Our target today is an integron gene cassette protein from bacteria; such cassettes are mobile pieces of DNA that integrons capture and express. The binder is a minibinder of 63 residues. Everything that follows, structures and outcomes alike, is computed from predicted interfaces, and nothing has been measured in the lab.

The target chain reads: MGMDEPRETIPEEPQGDNPEESSWQFDFSFSESVSWDDLNFKITFVEPVSDELKAEIESVVTKWATNGVDNGYGGKMHSWEIDEKAWKKKNTTFSFWADMGSSNDEKALEVIFQELDKTGKVKGVRLS

The starting binder reads: QRPRRVTEIEPRGNKFLAYFEDGSPPELLTIDEAIEYFPPNPPSADVIRFLRIALIFMERRRR

Predicted complex (target, then binder):
Amino acid sequence: MGMDEPRETIPEEPQGDNPEESSWQFDFSFSESVSWDDLNFKITFVEPVSDELKAEIESVVTKWATNGVDNGYGGKMHSWEIDEKAWKKKNTTFSFWADMGSSNDEKALEVIFQELDKTGKVKGVRLS
Amino acid sequence: QRPRRVTEIEPRGNKFLAYFEDGSPPELLTIDEAIEYFPPNPPSADVIRFLRIALIFMERRRR
């Protein structure tokens, strides 16, 4: 099974299979106004991001969302958009929006959170 | 009952640090308590979805 391949809900990580893998390094929060088909992501970084990290983050989101629309995460995302002025506060926050559609919540969010964690620079992710 | 409305939730292990609309000090709630206070009342299916997902993610994060 590939990382992005859709299939029946698979048991999460194998038990004890990742004992040395660090947990996600960022905080997670959500507002009372969350909606699956109108989901706003705000990513806060530990420091202003470099041009290289900006490109990496945009690529991560684009690849994740494109895969969600084309192949799905147990169901397909409908649409997404990186905000016109996505980078704010001196390049310390990045915002985008998605209609998550029929995608599986655990599977879809796990993929994007894992990719963000790999950067090592994310302080927090807020959903609204 | 608690008249204060929760506006933001931060998962903390198997509980939730809840922030209130009126700026009261945050409180640590169980999932059942968070559902009781998290607007709308009753909470939407999406709010319940995120409460459940948060517990799953926090369990994995601690490993």
């Amino acid at each position: 099974m590939g990382m992005d391949e859709p299939r029946e809900t698979i048991p999460e990580e194998p038990q004890g299979d990742n004992p040395e893998e660090s947990s996600w390094q960022f905080d997670f929060s959500f507002s009372e106004s969350v909606s699956w088909d109108d989901l706003n992501f705000k990513i806060t970084f530990v420091e202003p991001v470099s041009d290289e990290l900006k490109a990496e983050i945009e690529s991560v989101v684009t690849k994740w969302a494109t895969n969600g629309v084309d192949n799905g995460y147990g169901g397909k995302m409908h649409s997404w958009e990186i905000d016109e002025k996505a980078w704010k506060k001196k390049n310390t926050t990045f915002s985008f929006w998605a209609d998550m559609g029929s995608s599986n919540d655990e599977k879809a969010l796990e993929v994007i959170f894992q990719e963000l964690d790999k950067t090592g620079k994310v302080k927090g992710v807020r959903l609204s | 009952q608690r008249p204060r409305r929760v506006t933001e939730i931060e998962p903390r292990g198997n509980k939730f640090l809840a922030y209130f609309e009126d700026g009261s000090p945050p409180e640590l709630l169980t999932i059942d308590e968070a559902i009781e206070y998290f607007p709308p009342n009753p909470p939407s299916a999406d709010v319940i979805r995120f409460l459940r997902i948060a517990l799953i993610f926090m369990e994995r994060r601690r490993r």

Two parts of the binder do most of the touching. Its first strand, Thr7 to Pro11, lies along the target strand that carries Phe28 and Phe30. Ile9 pairs with Phe30 backbone to backbone, and Glu8 forms a salt bridge with the target's Arg126. Its second helix, from about Asp46 to Arg60, crosses a patch containing the target's Phe30, Val34 and Trp36, then runs beside an acidic target helix. There, the binder's Arg49 meets Asp105, and Arg60 meets Glu106 and Glu110. So the target offers greasy, aromatic ground with acidic residues along one side. We change the binder, compare each variant with the incumbent, and ask what the surface prefers.

## Variant 1: I9F

We begin in the middle of the first strand. Ile9 pairs with the backbone of the target's Phe30 and rests its side chain on the same residue. The mutation puts an aromatic ring there.

I9F appears beneficial to predicted binding, and it becomes the incumbent. Phe9 keeps the backbone pairing and now reaches Ser31 and Glu32 as well as Phe30. The binder shifts slightly, and Thr7 gives up its backbone pairing with Glu32. A likely reason for the gain is size: the larger, flat side chain covers more of this strand.

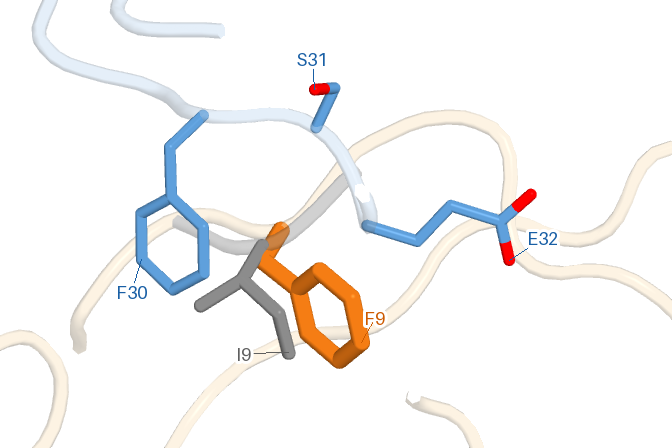
I9F, with the old side chain in gray, the new one in orange, and the target's Phe30, Ser31 and Glu32 in blue. The close-ups each come from a single predicted structure, whose polar contacts are dashed; the discussion ignores those that don't recur across predictions.

## Variant 2: F16M

Phe16 sits on the binder's second strand, and its one contact is with the target's Phe30. The mutation swaps the ring for a flexible, sulfur-containing chain.

With F16M, affinity is predicted to diminish versus the incumbent, which stays in place. Met16 still touches Phe30, so the contact is not simply lost. Around it, Phe9 no longer reaches Glu32 and Phe38 no longer reaches Val34, although Thr7 regains its pairing with Glu32. Perhaps methionine, lacking an aromatic ring, is a poorer partner for Phe30.

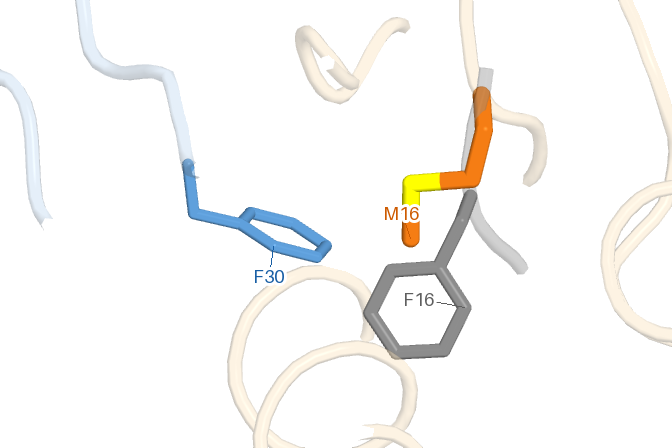
F16M beside the target's Phe30.

## Variant 3: L28I/D46Y

Two mutations arrive together. Leu28, on the third strand, has no steady contact with the target. Asp46, on the second helix, pairs through its backbone with Trp36 and packs on it, but also sits close to Asp37, a residue of like charge.

Due to L28I/D46Y, the interaction is predicted to be badly undermined, and the incumbent stands. Tyr46 still packs on Trp36, but the backbone hydrogen bond is gone. Ile28 touches nothing, as before. Arg49 even gains a salt bridge with Asp105, so the contacts do not account for so large a loss, and the pair cannot be separated.

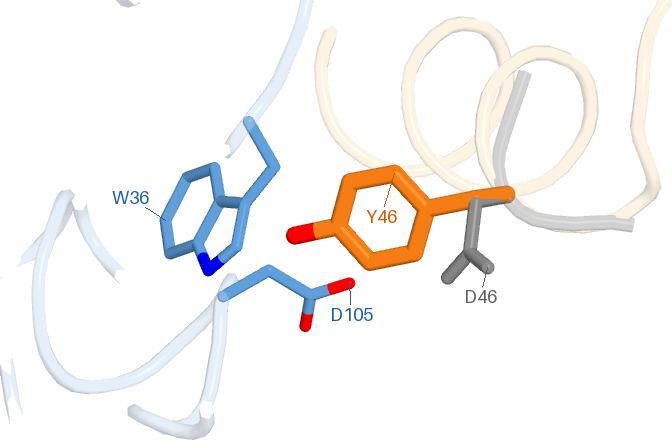
D46Y near the target's Trp36 and Asp105, with the old binder laid onto the new pose.

## Variant 4: F50K

Now to the center of the helix. In the incumbent, Phe50 touches Phe30, Val34, Trp36, Leu39 and Leu127, all on the target and all hydrophobic. The mutation replaces the ring with a charged lysine.

F50K appears strongly detrimental to predicted binding, and the incumbent is unchanged. The model no longer settles on a placement we can trust, so there are no new contacts to read. The plausible reason is polarity: a positive charge is poorly suited to a pocket lined by greasy side chains.

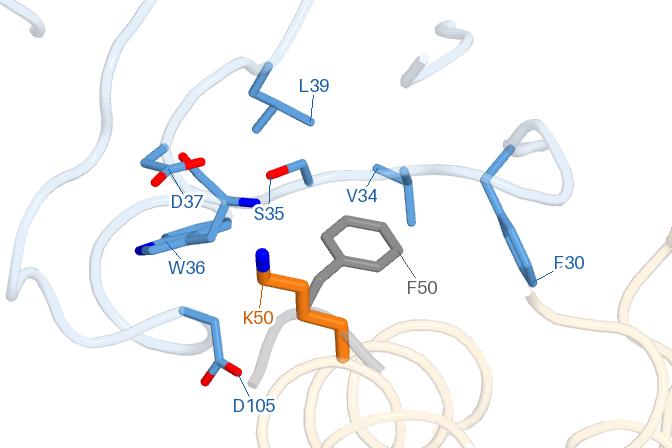
F50K, with the target's Phe30, Val34, Trp36 and Leu39 among the residues drawn.

## Variant 5: I53N

One turn along the helix, Ile53 packs on the target's Trp36 and Asn104. The mutation exchanges its hydrophobic side chain for a polar amide.

With I53N, affinity is predicted to fall far below that of the incumbent, which we keep. Again the binder's placement becomes too uncertain to interpret. Asparagine is a poor substitute for isoleucine against Trp36, and that loss of hydrophobic character is the likeliest reason.

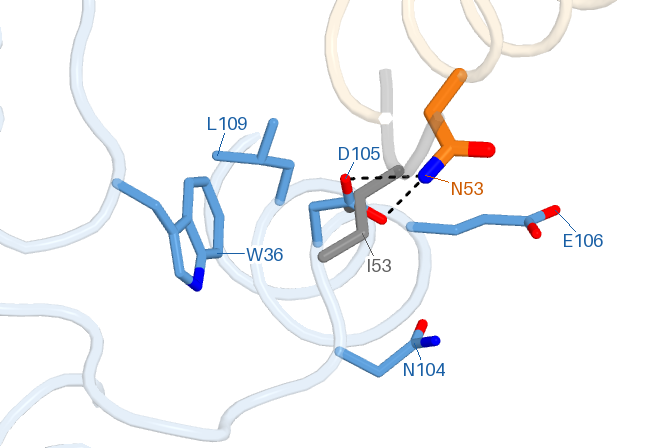
I53N facing the target's Trp36, Asn104, Asp105, Glu106 and Leu109.

## Variant 6: R49N

Arg49 lies where the aromatic patch meets the acidic helix. In the incumbent it packs on Trp36, and its side chain hydrogen bonds to the backbone of Gly101. The mutation shortens it and removes its charge.

Due to R49N, the interaction is predicted to be severely undermined, and the incumbent remains. Asn49 makes only marginal contact with Trp36 and Asp105. Farther off, Glu8 loses its salt bridge with Arg126, while Phe57 picks up Glu106. A short, neutral side chain probably cannot replace arginine's reach and charge here.

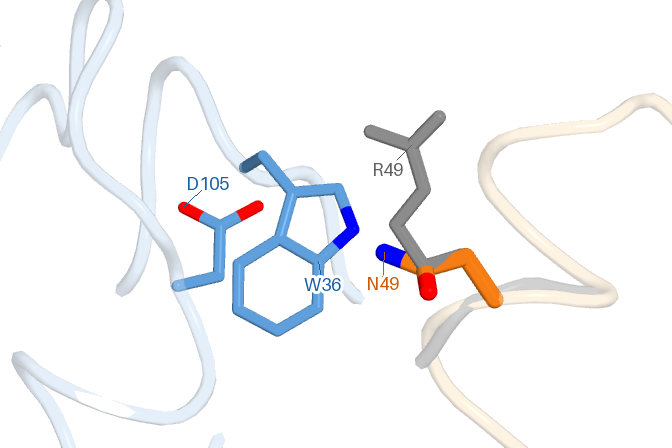
R49N near the target's Trp36 and Asp105, with the old binder laid onto the new pose.

## Variant 7: F38L

Phe38 sits in the loop before the second helix and touches the target's Glu32 and Val34. The mutation keeps it hydrophobic but removes the ring.

F38L appears inconsequential for predicted binding, and the incumbent keeps its place. Leu38 has only a faint contact with Glu32. Meanwhile the pose shifts, Thr7 pairs with Glu32 again, and Asp46 moves away from Asp37. These changes may offset the lost packing; at any rate, the ring at 38 seems dispensable in this setting.

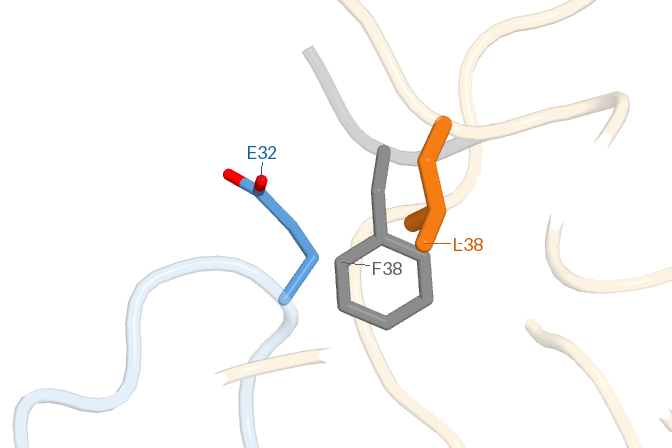
F38L by the target's Glu32, with the old binder laid onto the new pose.

## Variant 8: F9R/L51F

We return to Phe9, which packs on Phe30, Ser31 and Glu32, and change it to arginine. In the same variant Leu51, a helix residue that also packs on Phe30, becomes phenylalanine.

With F9R/L51F, affinity is predicted to drop far below the incumbent's, so neither mutation is carried forward. No reliable placement emerges. Both mutations alter the packing around Phe30, one by adding charge and the other by adding bulk, and we cannot say which matters more.

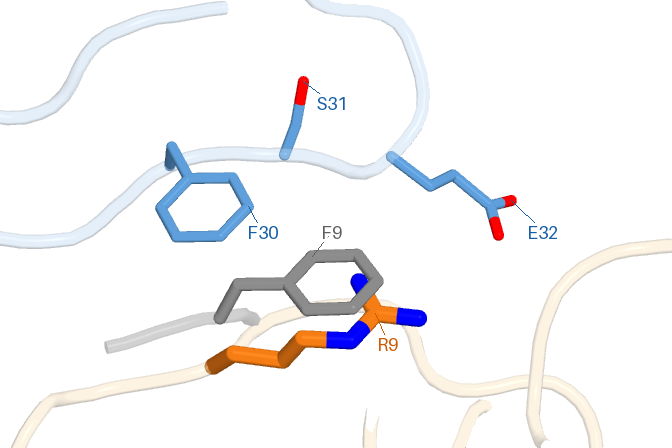
F9R beside the target's Phe30, Ser31 and Glu32.

## Variant 9: M58D

Met58, near the end of the second helix, packs on the target's Trp24 and Phe28. The mutation replaces it with a short, acidic residue.

Due to M58D, the interaction is predicted to be reinforced, and the incumbent now carries Phe9 and Asp58. Curiously, Asp58 has no steady contact with the target at all. The binder shifts: Arg49 forms a salt bridge with Asp105, and the backbones of Val6 and Asp46 hydrogen bond to Glu32 and Trp36. Against that, Glu8 loses Arg126. The contacts do not clearly explain the gain, but methionine's packing here was evidently not essential.

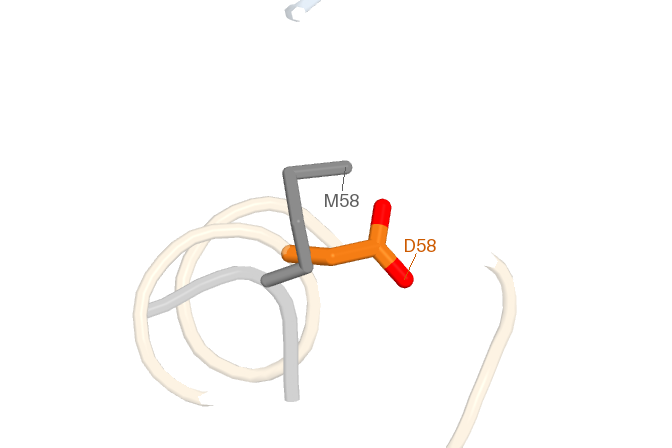
M58D, with the old binder laid onto the new pose and no target residue close enough to be drawn.

## Variant 10: E8L/F9T

Two neighbors on the first strand change together. Glu8 hydrogen bonds to the target's Ser29 and packs on it; Phe9 pairs with Phe30 and packs on Phe30 and Glu32.

E8L/F9T appears strongly detrimental to predicted binding, and the incumbent stays. Neither Leu8 nor Thr9 keeps a steady contact, and the backbone pairing at Phe30 disappears. Losing a polar partner for Ser29 and a large ring over Phe30 is a reasonable explanation, but their shares are unknown.

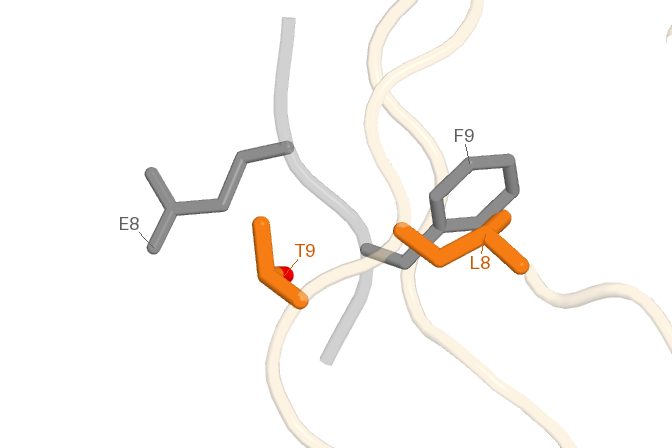
E8L/F9T, with the old binder laid onto the new pose and no target residue close enough to be drawn.

## Variant 11: R49L/R61K

Arg49 now packs on Trp36 and forms a salt bridge with Asp105. Arg61, just past the helix, forms one with Asp27, packs on Trp24, Phe26 and Asp27, and hydrogen bonds to the backbone of Phe26. Leucine replaces the first, lysine the second.

With R49L/R61K, affinity is predicted to be far lower than the incumbent's, which is retained. Lys61 keeps its salt bridge with Asp27 but loses Trp24 and the hydrogen bond. Leu49 touches Asp105 without being able to pair with its charge. That missing charge may contribute, though the two mutations are not separated.

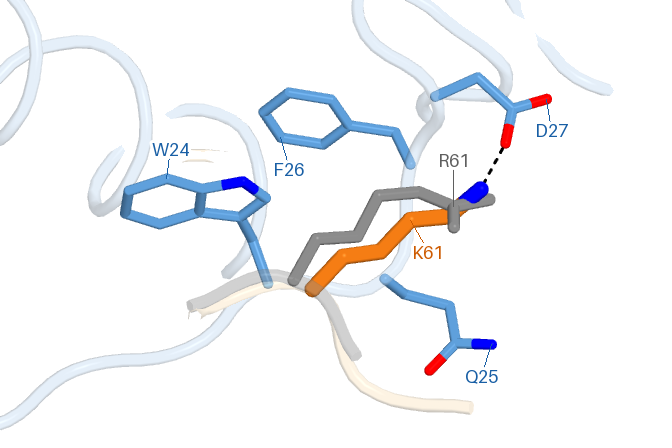
R61K near the target's Trp24, Gln25, Phe26 and Asp27.

## Variant 12: V6A/E10H

Val6 hydrogen bonds through its backbone to Glu32, while Glu10, on the first strand, only grazes Phe28 and Ser29. They become alanine and histidine.

Due to V6A/E10H, the interaction is predicted to be reinforced, and both mutations join the incumbent. His10 hydrogen bonds to Asp27 and packs on Ser29. Ala6 keeps just a slight contact with Glu32, and Arg61 loses its salt bridge with Asp27. Histidine can partner an acidic residue that would repel glutamate, a likely benefit, but V6A is not tested alone.

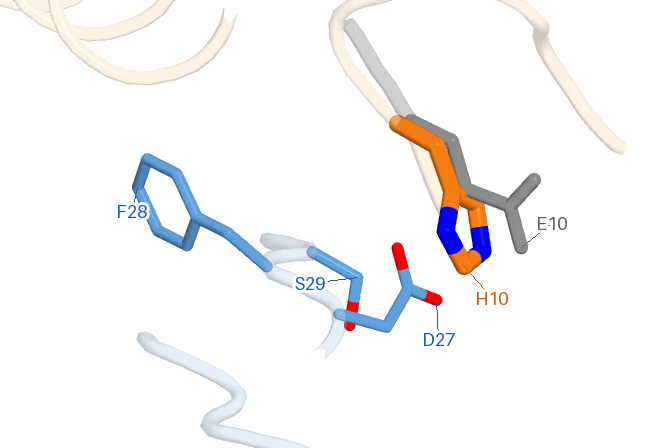
E10H beside the target's Asp27, Phe28 and Ser29.

## Variant 13: F50L

Back to Phe50, which packs on Phe30, Val34, Trp36 and Leu127. This time the replacement is also hydrophobic, only smaller and without a ring.

F50L appears strongly detrimental to predicted binding, and the incumbent holds. Leu50 keeps Val34 alone. Salt bridges from Glu8 to Arg126 and from Arg61 to Asp27 do not rescue it. Being greasy is apparently not enough here; the site seems to need the size of an aromatic ring.

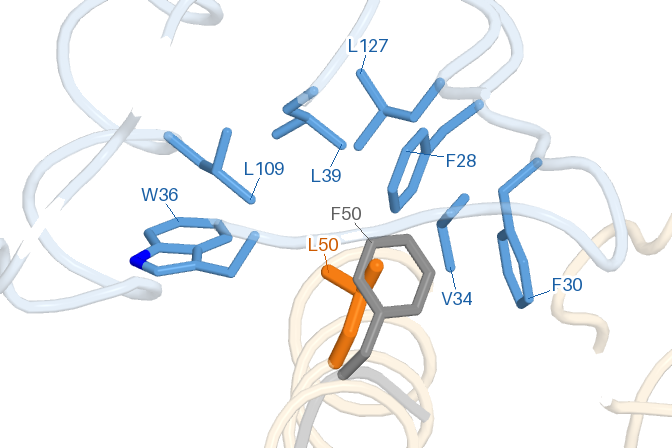
F50L within the target pocket that includes Phe30, Val34, Trp36 and Leu127.

## Variant 14: R49K/I56R

Arg49 still spans Trp36 and Asp105, and Ile56 packs on Glu106. Here the first becomes lysine and the second arginine.

With R49K/I56R, predicted affinity is retained from the incumbent, which we leave as it is. Lys49 keeps the salt bridge with Asp105 but gives up Trp36, and Arg56 forms a new one with Glu106. The preserved positive charge at 49 is a sensible reason for the tolerance, though Arg56 could be compensating.

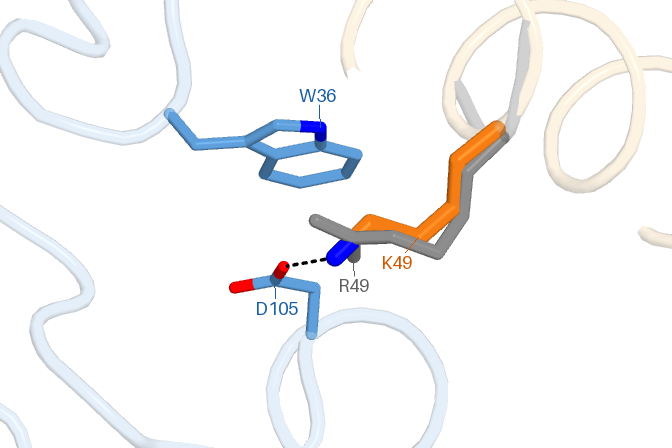
R49K near the target's Trp36 and Asp105.

## Variant 15: R49K/L51M

The same lysine returns, now with Leu51, which packs on Phe30, changed to methionine.

Due to R49K/L51M, the interaction is predicted to be heavily undermined, and the incumbent is kept. Lys49 again holds Asp105, and Met51 still packs on Phe30. Phe9 loses Ser31, and Asp46 loses its backbone hydrogen bond to Trp36. Suspicion falls on Met51, since Lys49 is tolerated in the previous pairing, but the contacts do not settle it.

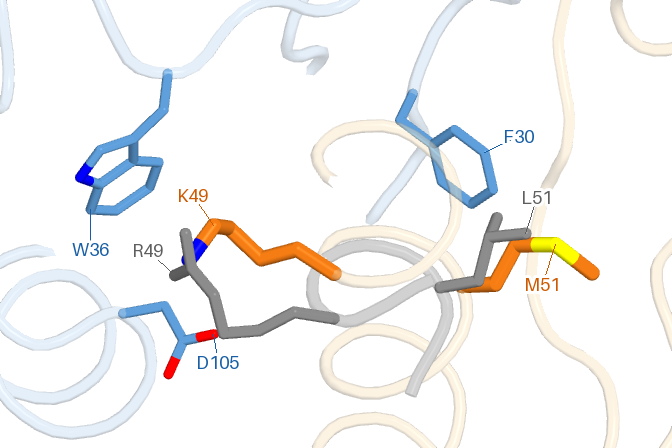
R49K/L51M near the target's Phe30, Trp36 and Asp105.

## Variant 16: F38Y/A54V

Phe38 now packs on Phe30 and Glu32, and Ala54, on the helix, packs on Phe28 and Phe30. Tyrosine and valine take their places.

F38Y/A54V appears strongly detrimental to predicted binding, so the incumbent stands. Tyr38 has no steady contact, Val54 keeps only Phe28, and His10 loses its hydrogen bond to Asp27. Extra bulk at 54 may disturb the close packing, but the mutations are not tested separately.

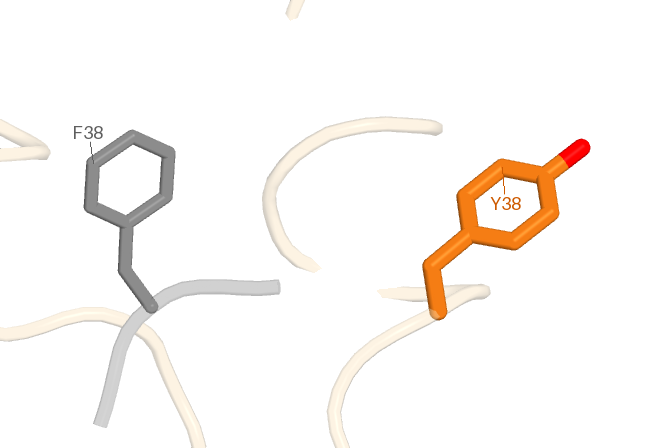
F38Y, with the old binder laid onto the new pose and no target residue close enough to be drawn.

## What this target wants

The best design overall is therefore the incumbent after V6A/E10H, carrying I9F, M58D, V6A and E10H. It is predicted to bind far better than the start.

The final binder reads: QRPRRATEFHPRGNKFLAYFEDGSPPELLTIDEAIEYFPPNPPSADVIRFLRIALIFDERRRR

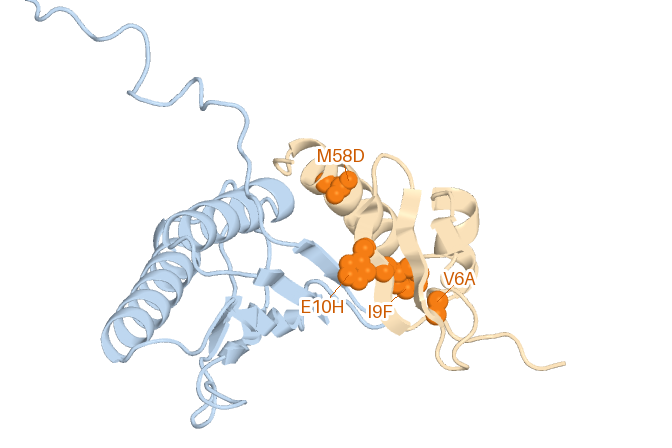
The whole final complex, with the target in pale blue, the binder in pale orange, and the side chains that differ from the start as orange spheres.

The predictions favor a binder that covers the target's aromatic patch with well-fitted hydrophobic side chains and meets its acidic edge with positive charge. Position 50 wants phenylalanine: both lysine and the smaller leucine fare far worse. Position 53 wants a hydrophobic residue rather than asparagine. On the strands, phenylalanine is favored over isoleucine at 9 and over methionine at 16.

At 49, keep a positive charge facing Asp105. Asparagine fails alone and leucine fails in a pair, while lysine is tolerated in one pairing but not in another. At 10, histidine looks promising beside Asp27, and at 58 aspartate is preferred to methionine even without a contact of its own.

Elsewhere, be cautious. Leu51 and Ala54 are best left alone, since every variant that changes them is predicted to do far worse, always with a second mutation present. Position 38 accepts leucine, while tyrosine there remains unresolved. Above all, avoid putting charge or polarity into the greasy center, and do not judge a mutation only by the contacts it makes itself: here, a residue that touches nothing can still accompany a better predicted interface.